Target, a DUF4065 domain-containing protein from Candidatus Thermoplasmatota: MKGKDALAYVLYNLGCIHPFILSRIVALAELSYLKENKRRLTDLKYTGMQAAFYIENLNEIIAGDDCFRKREGDPSKRILGCIEYVCEPGNLDEDKKYLDEAMDRAYDLTDSELNELVVKDEYYRYLIS

Starting design, a 90-residue minibinder: QSYYDVLMGMDPEELEQAAKSTDGAIRVLEKIARIKGDEELKALLERIKRLPPEEKRRRVDEILMRIEKAGEGSPYDRQGREQRRRWRRR

The predicted pose of the binder on its target:
């Protein structure tokens, strides 16, 4: 599936979420797919350090599509900035089940626990460049 | 405000720079150290800059992982969990 469609699907279902958390949830789906299918789920590229990995060009993807909106945070009110998707997502194939499973795994985890699932996965190094 | 809160409050361009390279991550950690007034971290980062590339990367990874793990109980962490729980309620 296209990486932009995966991002849109997750944001549509979860609402406005922080880009680190968005990246980690999509990465979980990618890791499960890699484990089962030995190929990539999306065309997204991931770069970075273990706790600071990020979807490459995420800012360009968001800026290039009016359906993605960035909301400013307010540290004084302890409100994080986040990204939201304000359109109907495109149709996804049966592989959307990997995104659904990733959201299921993440739903009750701390950010640290979610990060550990990603960075300790045996396929993590094949995901990052 | 914890180290985690400072990291998570950075804008997307800063987060992307931290992800792109070891030197980018060091610049983000230097900013965190400055905001927190952590002179020991500043001194550690100066020593880390002099390490061979693979060891530099490993040391930076360890610091970032510690910051992430120390964020348990943060208001930002609770907000994130509440956001994700909405998925199950649909």
């Amino acid at each position: 599936m296209k990486g932009k469609d995966a991002l849109a699907y997750v944001l549509y279902n979860l609402g406005c979420i922080h880009p680190f958390i968005l990246s980690r949830i999509v990465a979980l789906a990618e890791l499960s797919y890699l484990k089962e299918n030995k190929r990539r789920l999306t065309d997204l590229k991931y770069t970075g350090m273990q706790a600071a990995f990020y979807i490459e060009n995420l800012n360009e993807i968001i800026a290039g599509d009016d359906c993605f909106r960035k909301r400013e945070g307010d540290p004084s009110k302890r409100i994080l900035g986040c990204i939201e998707y304000v359109c109907e997502p495109g149709n996804l194939d049966e592989d959307k089940k990997y995104l659904d499973e990733a959201m299921d795994r993440a739903y009750d985890l701390t950010d640290s626990e979610l990060n550990e699932l990603v960075v300790k996965d045996e396929y993590y190094r094949y995901l990052i460049s | 405000q914890s180290y985690y809160d400072v990291l998570m409050g950075m804008d997307p361009e800063e987060l992307e720079q931290a992800a792109k390279s070891t030197d980018g991550a060091i610049r983000v950690l230097e900013k965190i150290a400055r905001i927190k007034g952590d002179e020991e971290l500043k001194a550690l980062l100066e020593r880390i800059k002099r390490l061979p590339p693979e060891e530099k990367r490993r040391r930076v990874d360890e610091i970032l992982m510690r910051i992430e793990k120390a964020g348990e109980g943060s208001p930002y962490d609770r907000q994130g969990r509440e956001q994700r729980r909405r998925w199950r309620r649909r």

All structures and binding effects described here are computed predictions, not experimental observations.

## Round 1: D61E/P75R

The binder's Asp61, in helix 5, rests against target Met49 and Gln50 and hydrogen-bonds to the Gln50 backbone. Its loop residue Pro75 only grazes target Arg78. Summary for D61E/P75R: a predicted improvement.

Glu61 keeps the same contacts, while Arg75 lies against target Arg78 despite their shared positive charge. Binder Glu13 also gains a salt bridge to target Lys70. This round alone cannot divide the credit between the mutations. Both are carried forward in the new parent.

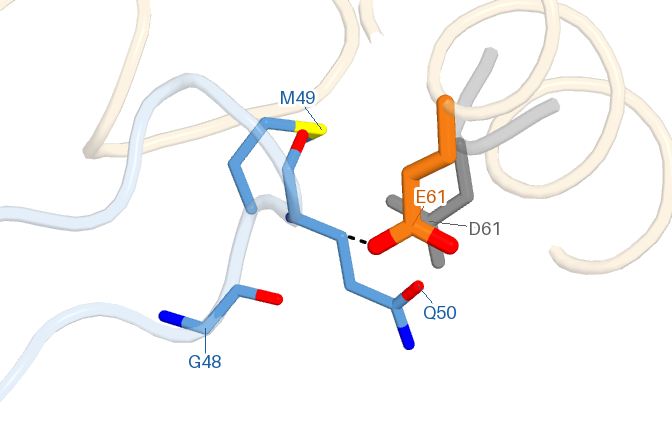
D61E near target Gly48, Met49 and Gln50, with the old side chain in gray, the new one in orange and target residues in blue. These views use one predicted model apiece and draw its polar contacts as dashes; the description keeps to bonds found in a majority of the models.

## Round 2: L15Y/R88M

Binder Leu15, in helix 2, touches target His18 and Phe20. Arg88, in helix 6, lies against target Tyr107 and forms a salt bridge with Asp104. L15Y/R88M, compared with the parent, is predicted to reduce affinity.

Tyr15 additionally reaches target Tyr54, but binder Leu7 loses Phe20. Met88 keeps Tyr107 and, being uncharged, gives up the salt bridge. Either crowding near Phe20 or the lost charge pair could be responsible. The parent stays.

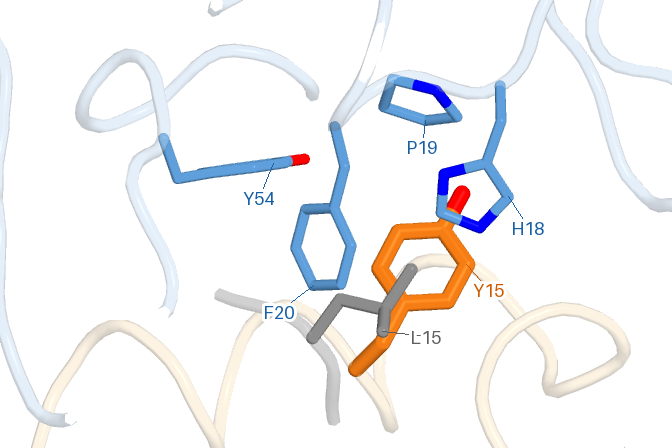
L15Y beside target His18, Pro19, Phe20 and Tyr54.

## Round 3: E61D

This mutation restores the original residue in helix 5, where Glu61 contacts target Met49 and Gln50, including the Gln50 backbone. Taken on its own, E61D appears to disfavor binding in the model.

Asp61 has the same partners, so its contacts do not explain the drop, although binder Leu15 loses target His18. Glutamate's extra methylene may let it reach this site more comfortably. The reversal suggests that Glu61 contributed in round 1, and it stays.

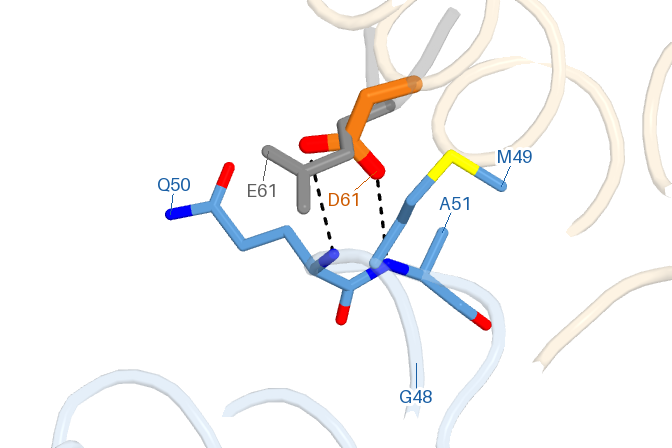
E61D beside target Gly48, Met49, Gln50 and Ala51.

## Round 4: P12F

Binder Pro12, early in helix 2, touches target Lys70 and hydrogen-bonds through its backbone to Asn59. Summary for P12F: a predicted gain.

Phe12 contacts target Pro19, Lys70, Glu72, Gly81, Cys82 and Ile83, and its backbone bonds to Glu72 as well as Asn59. Nearby, binder Gly9 gains a backbone hydrogen bond with target Asp74, though the Glu13 salt bridge disappears. The aromatic ring probably covers a partly nonpolar patch that proline is too small to fill. P12F joins the parent.

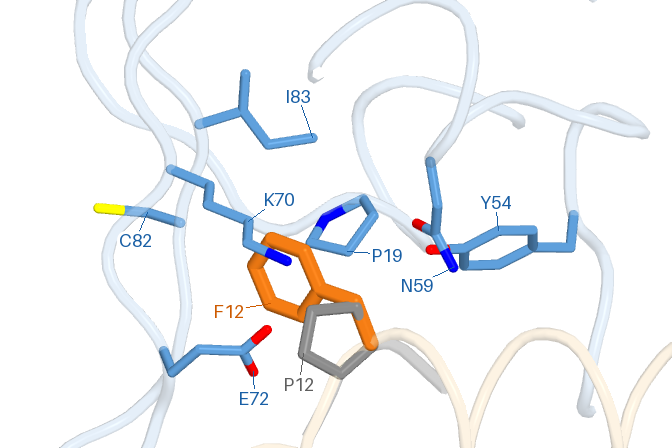
P12F among target Pro19, Tyr54, Asn59, Lys70, Glu72, Cys82 and Ile83.

## Round 5: M8L

In binder helix 1, Met8 touches target His18 and Ile21, and its backbone hydrogen-bonds to His18. M8L, compared with the parent, is predicted to preserve affinity.

Leu8 keeps His18, trades Ile21 for Phe20 and Leu80, and adds a backbone hydrogen bond with target Gly81. These similarly sized hydrophobic residues seem to serve about equally well. The parent retains Met8.

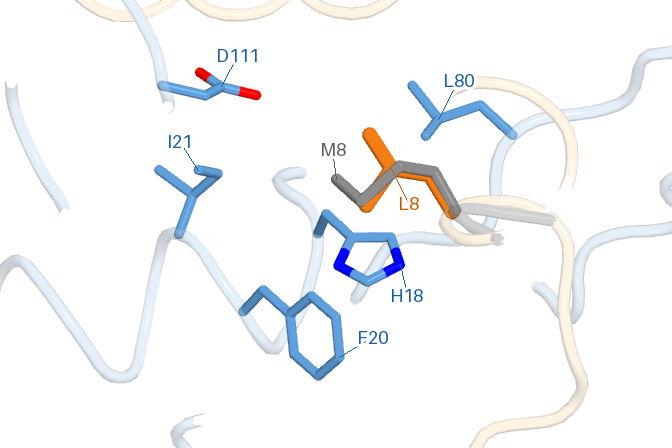
M8L with target His18, Phe20, Ile21, Leu80 and Asp111.

## Round 6: L15V/Y76V

Binder Leu15 rests on target Phe20. The loop residue Tyr76 touches target Leu80 and hydrogen-bonds to the backbone of Arg78, Ile79 and Leu80. Taken as a pair, L15V/Y76V appears to be binding-neutral in the prediction.

Val15 touches Phe20 and Tyr54. Val76 keeps Leu80 but has no hydroxyl to make the hydrogen bonds. Those bonds may be worth little, or the two mutations may offset each other. Neither is kept.

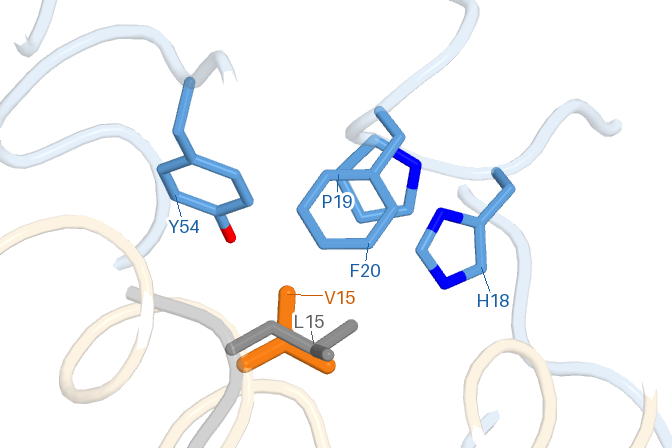
L15V near target His18, Pro19, Phe20 and Tyr54.

## Round 7: R75Q

In the current parent, binder Arg75 hydrogen-bonds to the backbone of target Arg78. Summary for R75Q: a neutral change, as modelled.

Gln75 makes no lasting contact with the target. The arginine's bond therefore seems dispensable, perhaps because it comes at the price of bringing two positive charges together. Arg75 remains.

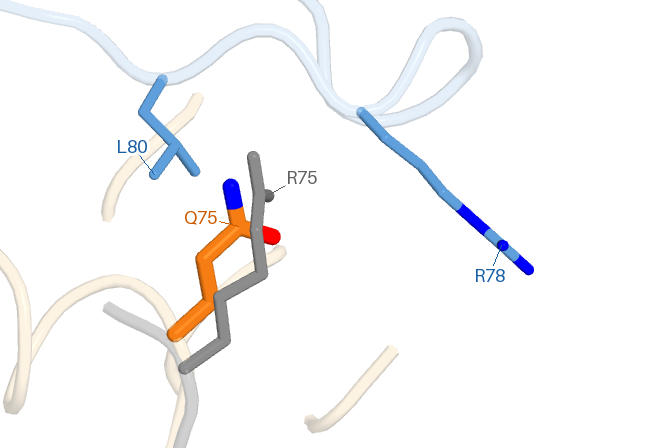
R75Q near target Arg78 and Leu80.

## Round 8: E72H

Binder Glu72, in the loop after helix 5, touches and hydrogen-bonds to target Thr110. E72H, compared with the parent, is expected to leave affinity about the same.

His72 finds no stable partner, and binder Tyr76 loses its bonds to target Arg78 and Ile79. Such polar contacts may add little because water can satisfy the same groups. The parent is unchanged.

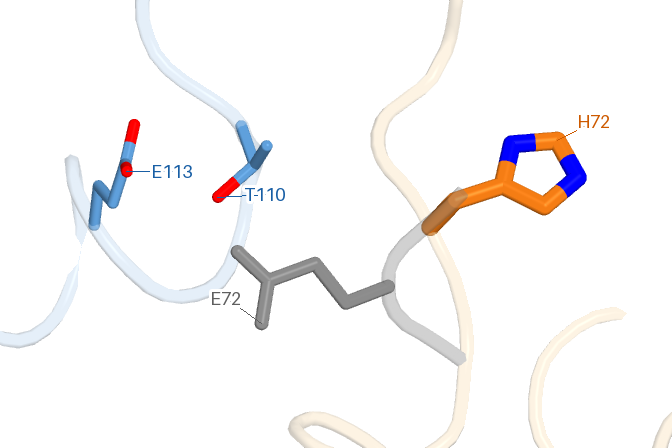
E72H near target Thr110 and Glu113.

## Round 9: L15W/S21I

Binder Leu15 sits against target Phe20, while the loop residue Ser21 just brushes target Met49. Taken together, L15W/S21I appears to disfavor binding strongly in the model.

Trp15 touches His18 and Phe20, and Ile21 has no consistent target contact. Binder Leu7 loses Phe20, as in round 2, and the backbones of Phe12 and Ala19 lose their bonds to target Asn59 and Thr47. The bulky indole may displace helix 2, but an effect of Ile21 on the loop cannot be excluded. Both mutations are dropped.

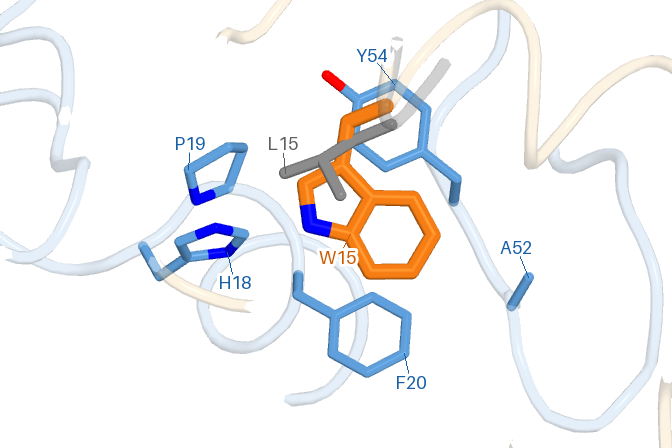
L15W among target His18, Pro19, Phe20, Ala52 and Tyr54.

## Round 10: A19S

Binder Ala19, in helix 2, nestles against target Thr47 and Tyr54, and its backbone hydrogen-bonds to Thr47 and Gly48. Summary for A19S: little predicted change.

Ser19 keeps Tyr54 and the backbone bond to Thr47, and its hydroxyl also bonds to Thr47. The Gly48 bond is lost. Serine is probably small enough to fit, with one polar interaction replacing another. Ala19 stays.

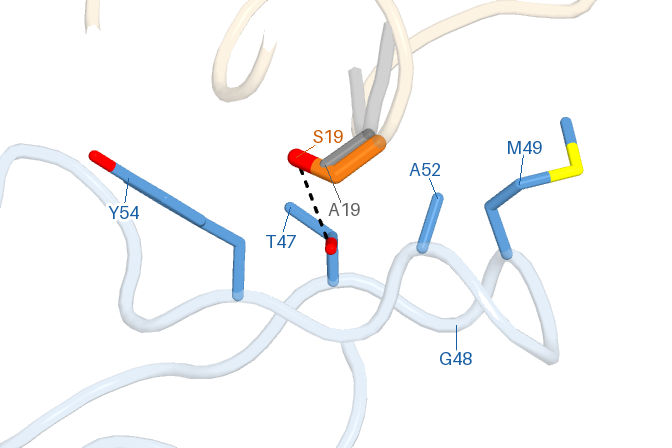
A19S with target Thr47, Gly48, Met49, Ala52 and Tyr54.

## Round 11: E13D/R88E

Binder Glu13, in helix 2, makes only a glancing contact with target Asn59, and Arg88 lies along target Tyr107. E13D/R88E, compared with the parent, is predicted to maintain affinity.

Asp13 hydrogen-bonds to Asn59, whereas Glu88 no longer holds on to the target. A small gain may cancel a small loss, or neither position may matter much in this parent. Neither mutation is carried forward.

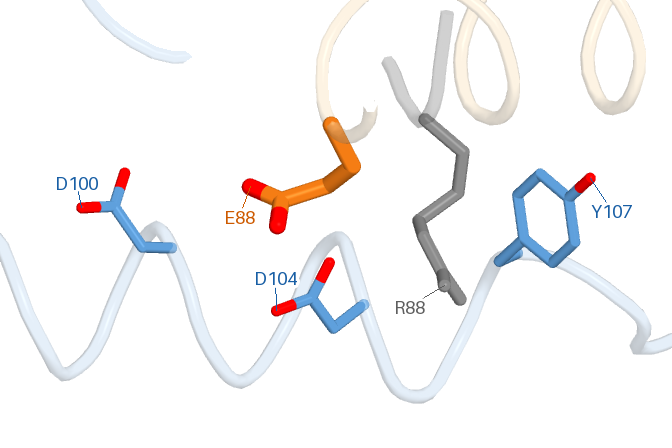
R88E near target Asp100, Asp104 and Tyr107.

## Round 12: Q1V

At the binder's N-terminus, Gln1 touches target Arg78 and hydrogen-bonds to the backbone of target Pro75. Taken on its own, Q1V appears to be binding-neutral by computation.

Val1 has no persistent contact, and the backbone bonds from binder Gly9 and Phe12 to target Asp74 and Glu72 also vanish. Chain ends are often mobile, and these contacts with a target loop seem to contribute little. The parent keeps Gln1.

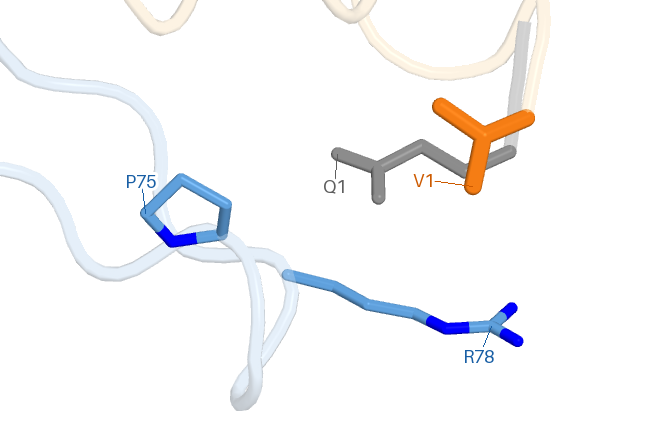
Q1V near target Pro75 and Arg78.

## Round 13: D77L

Binder Asp77, in the loop before helix 6, touches target Thr110 and hydrogen-bonds to the backbone of Asp111, close to that residue's negative charge. Summary for D77L: a predicted improvement.

Leu77 occupies a different site, among target Ile21, Ile25, Ala106 and Tyr107. Binder Ser74 now hydrogen-bonds to Asp111, so that residue still has a polar partner in the loop. The likely benefit combines burial of a hydrophobic side chain with relief of charge repulsion. D77L enters the parent.

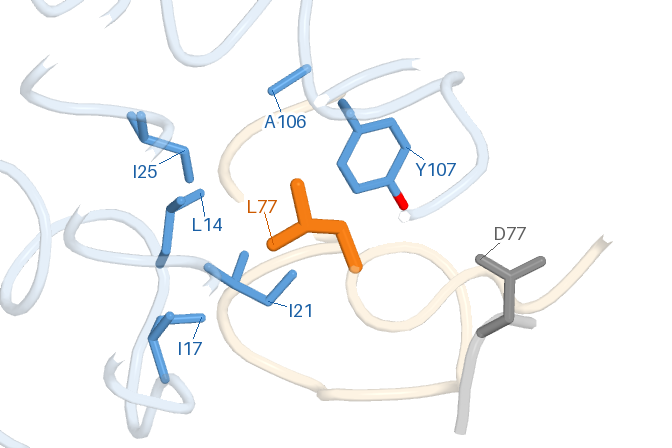
D77L, with the old binder laid onto the new pose, among target Leu14, Ile17, Ile21, Ile25, Ala106 and Tyr107.

## Round 14: L77E

Binder Leu77 starts in the pocket formed by target Ile21, Ile25, Ala106 and Tyr107. L77E, compared with the parent, is predicted to weaken binding.

Glu77 leaves the pocket and behaves much as aspartate did, touching target Thr110 and Asp111 and bonding to the Asp111 backbone. Burying a carboxylate is costly, and the alternative placement puts it beside a like charge. Both acids fare worse than leucine, which supports the reading of round 13. Leu77 is retained.

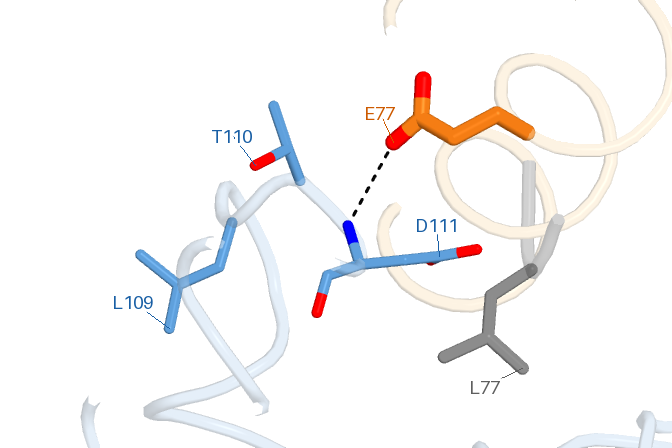
L77E, with the old binder laid onto the new pose, near target Leu109, Thr110 and Asp111.

## Round 15: G9M

Binder Gly9, in helix 1, shares a backbone hydrogen bond with target Asp74. Taken on its own, G9M appears to leave predicted binding about level.

Met9 keeps that bond and spreads over target Pro75, Arg78, Ile79 and Leu80. Meanwhile, binder Met8 loses Leu80 and Gln1 loses its bond to Pro75. The new side chain may mostly take over surface that its neighbors already used. Gly9 stays.

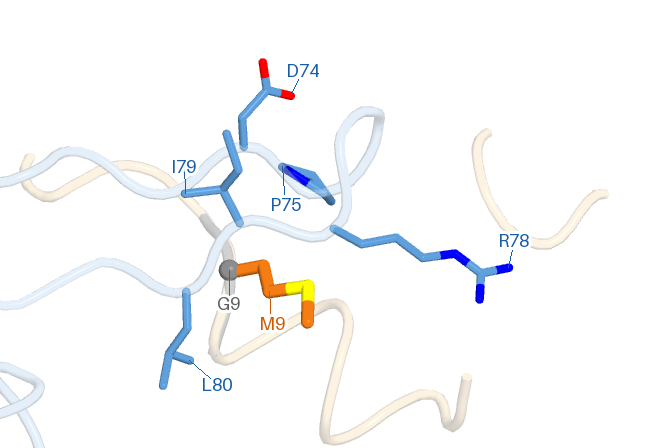
G9M alongside target Asp74, Pro75, Arg78, Ile79 and Leu80.

## Round 16: A19I

Binder Ala19 now contacts target Thr47, Ala52, Phe53 and Tyr54, with backbone hydrogen bonds to Thr47 and Gly48. Summary for A19I: a large predicted setback.

Ile19 touches Gly48, Ala52 and Tyr54 but loses both backbone bonds, and binder Met8 and Leu15 lose target Phe20. The branched side chain probably pushes helix 2 away from the target's strands. Since serine was tolerated earlier, size looks more important here than polarity. The parent keeps Ala19.

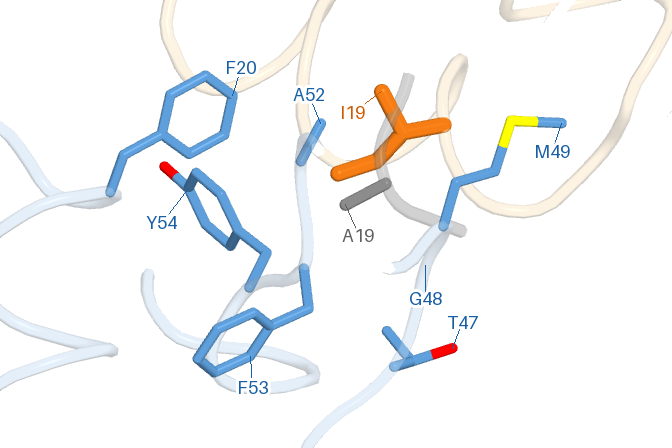
A19I among target Phe20, Thr47, Gly48, Met49, Ala52, Phe53 and Tyr54.

## Round 17: L15V

Binder Leu15 now touches target His18, Phe20 and Tyr54. L15V, compared with the parent, is predicted to reduce affinity sharply.

Val15 has the same partners, so its contacts do not explain the size of the loss. Elsewhere, binder Met8, Ala19 and Glu68 lose target Leu80, Thr47 and Ala51, respectively. Valine is shorter and less favorable in a helix, which may matter. Yet it was tolerated alongside Y76V in round 6, before D77L, so its cost seems to depend on the rest of the binder. Leu15 stays.

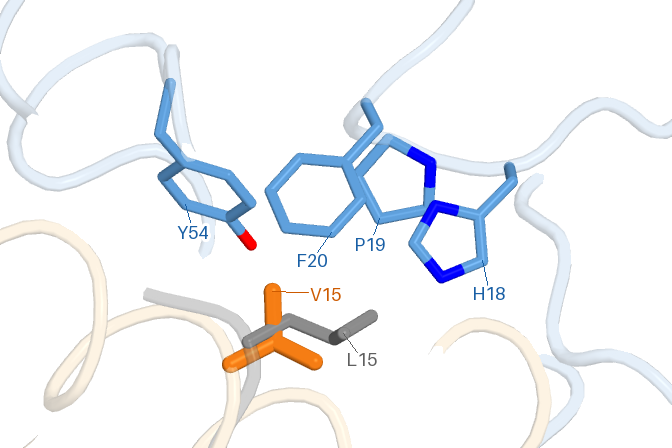
L15V against target His18, Pro19, Phe20 and Tyr54.

## The final design

The best design is the parent from round 13, which carries P12F/D61E/P75R/D77L. It is predicted to bind far better than the starting design, and its modelled interface is a confident one.

Final sequence: QSYYDVLMGMDFEELEQAAKSTDGAIRVLEKIARIKGDEELKALLERIKRLPPEEKRRRVEEILMRIEKAGEGSRYLRQGREQRRRWRRR

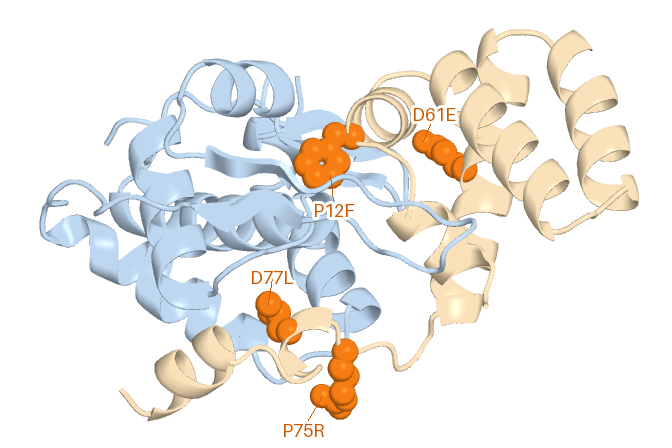
The final complex, with the target in pale blue, the binder in pale orange and side chains that differ from the start as orange spheres.

## What this target wants

The predictions favor hydrophobic side chains at two sites. An aromatic ring at binder position 12 covers the patch around target Pro19, Cys82 and Ile83. Leucine at position 77 fills the pocket of target Ile21, Ile25, Ala106 and Tyr107. Avoid acids at 77, which settle beside target Asp111 instead.

Along helix 2, the models favor a close fit. Position 19 should stay small, as alanine or serine, so its backbone can approach target Thr47 and Gly48. Leucine is the safest choice at 15, against target His18, Phe20 and Tyr54. Valine there is unreliable, and larger aromatics are suspect, though tested only in paired mutations.

Glutamate is favored over aspartate at binder position 61, beside target Met49 and Gln50, while either methionine or leucine suits position 8. Binder Tyr4 and Trp87 contact the target in both the starting and final models, but their importance is untested. Changes at positions 1, 9, 72 and 75 made little predicted difference in the parents tried, so an added contact is not in itself evidence of a better design.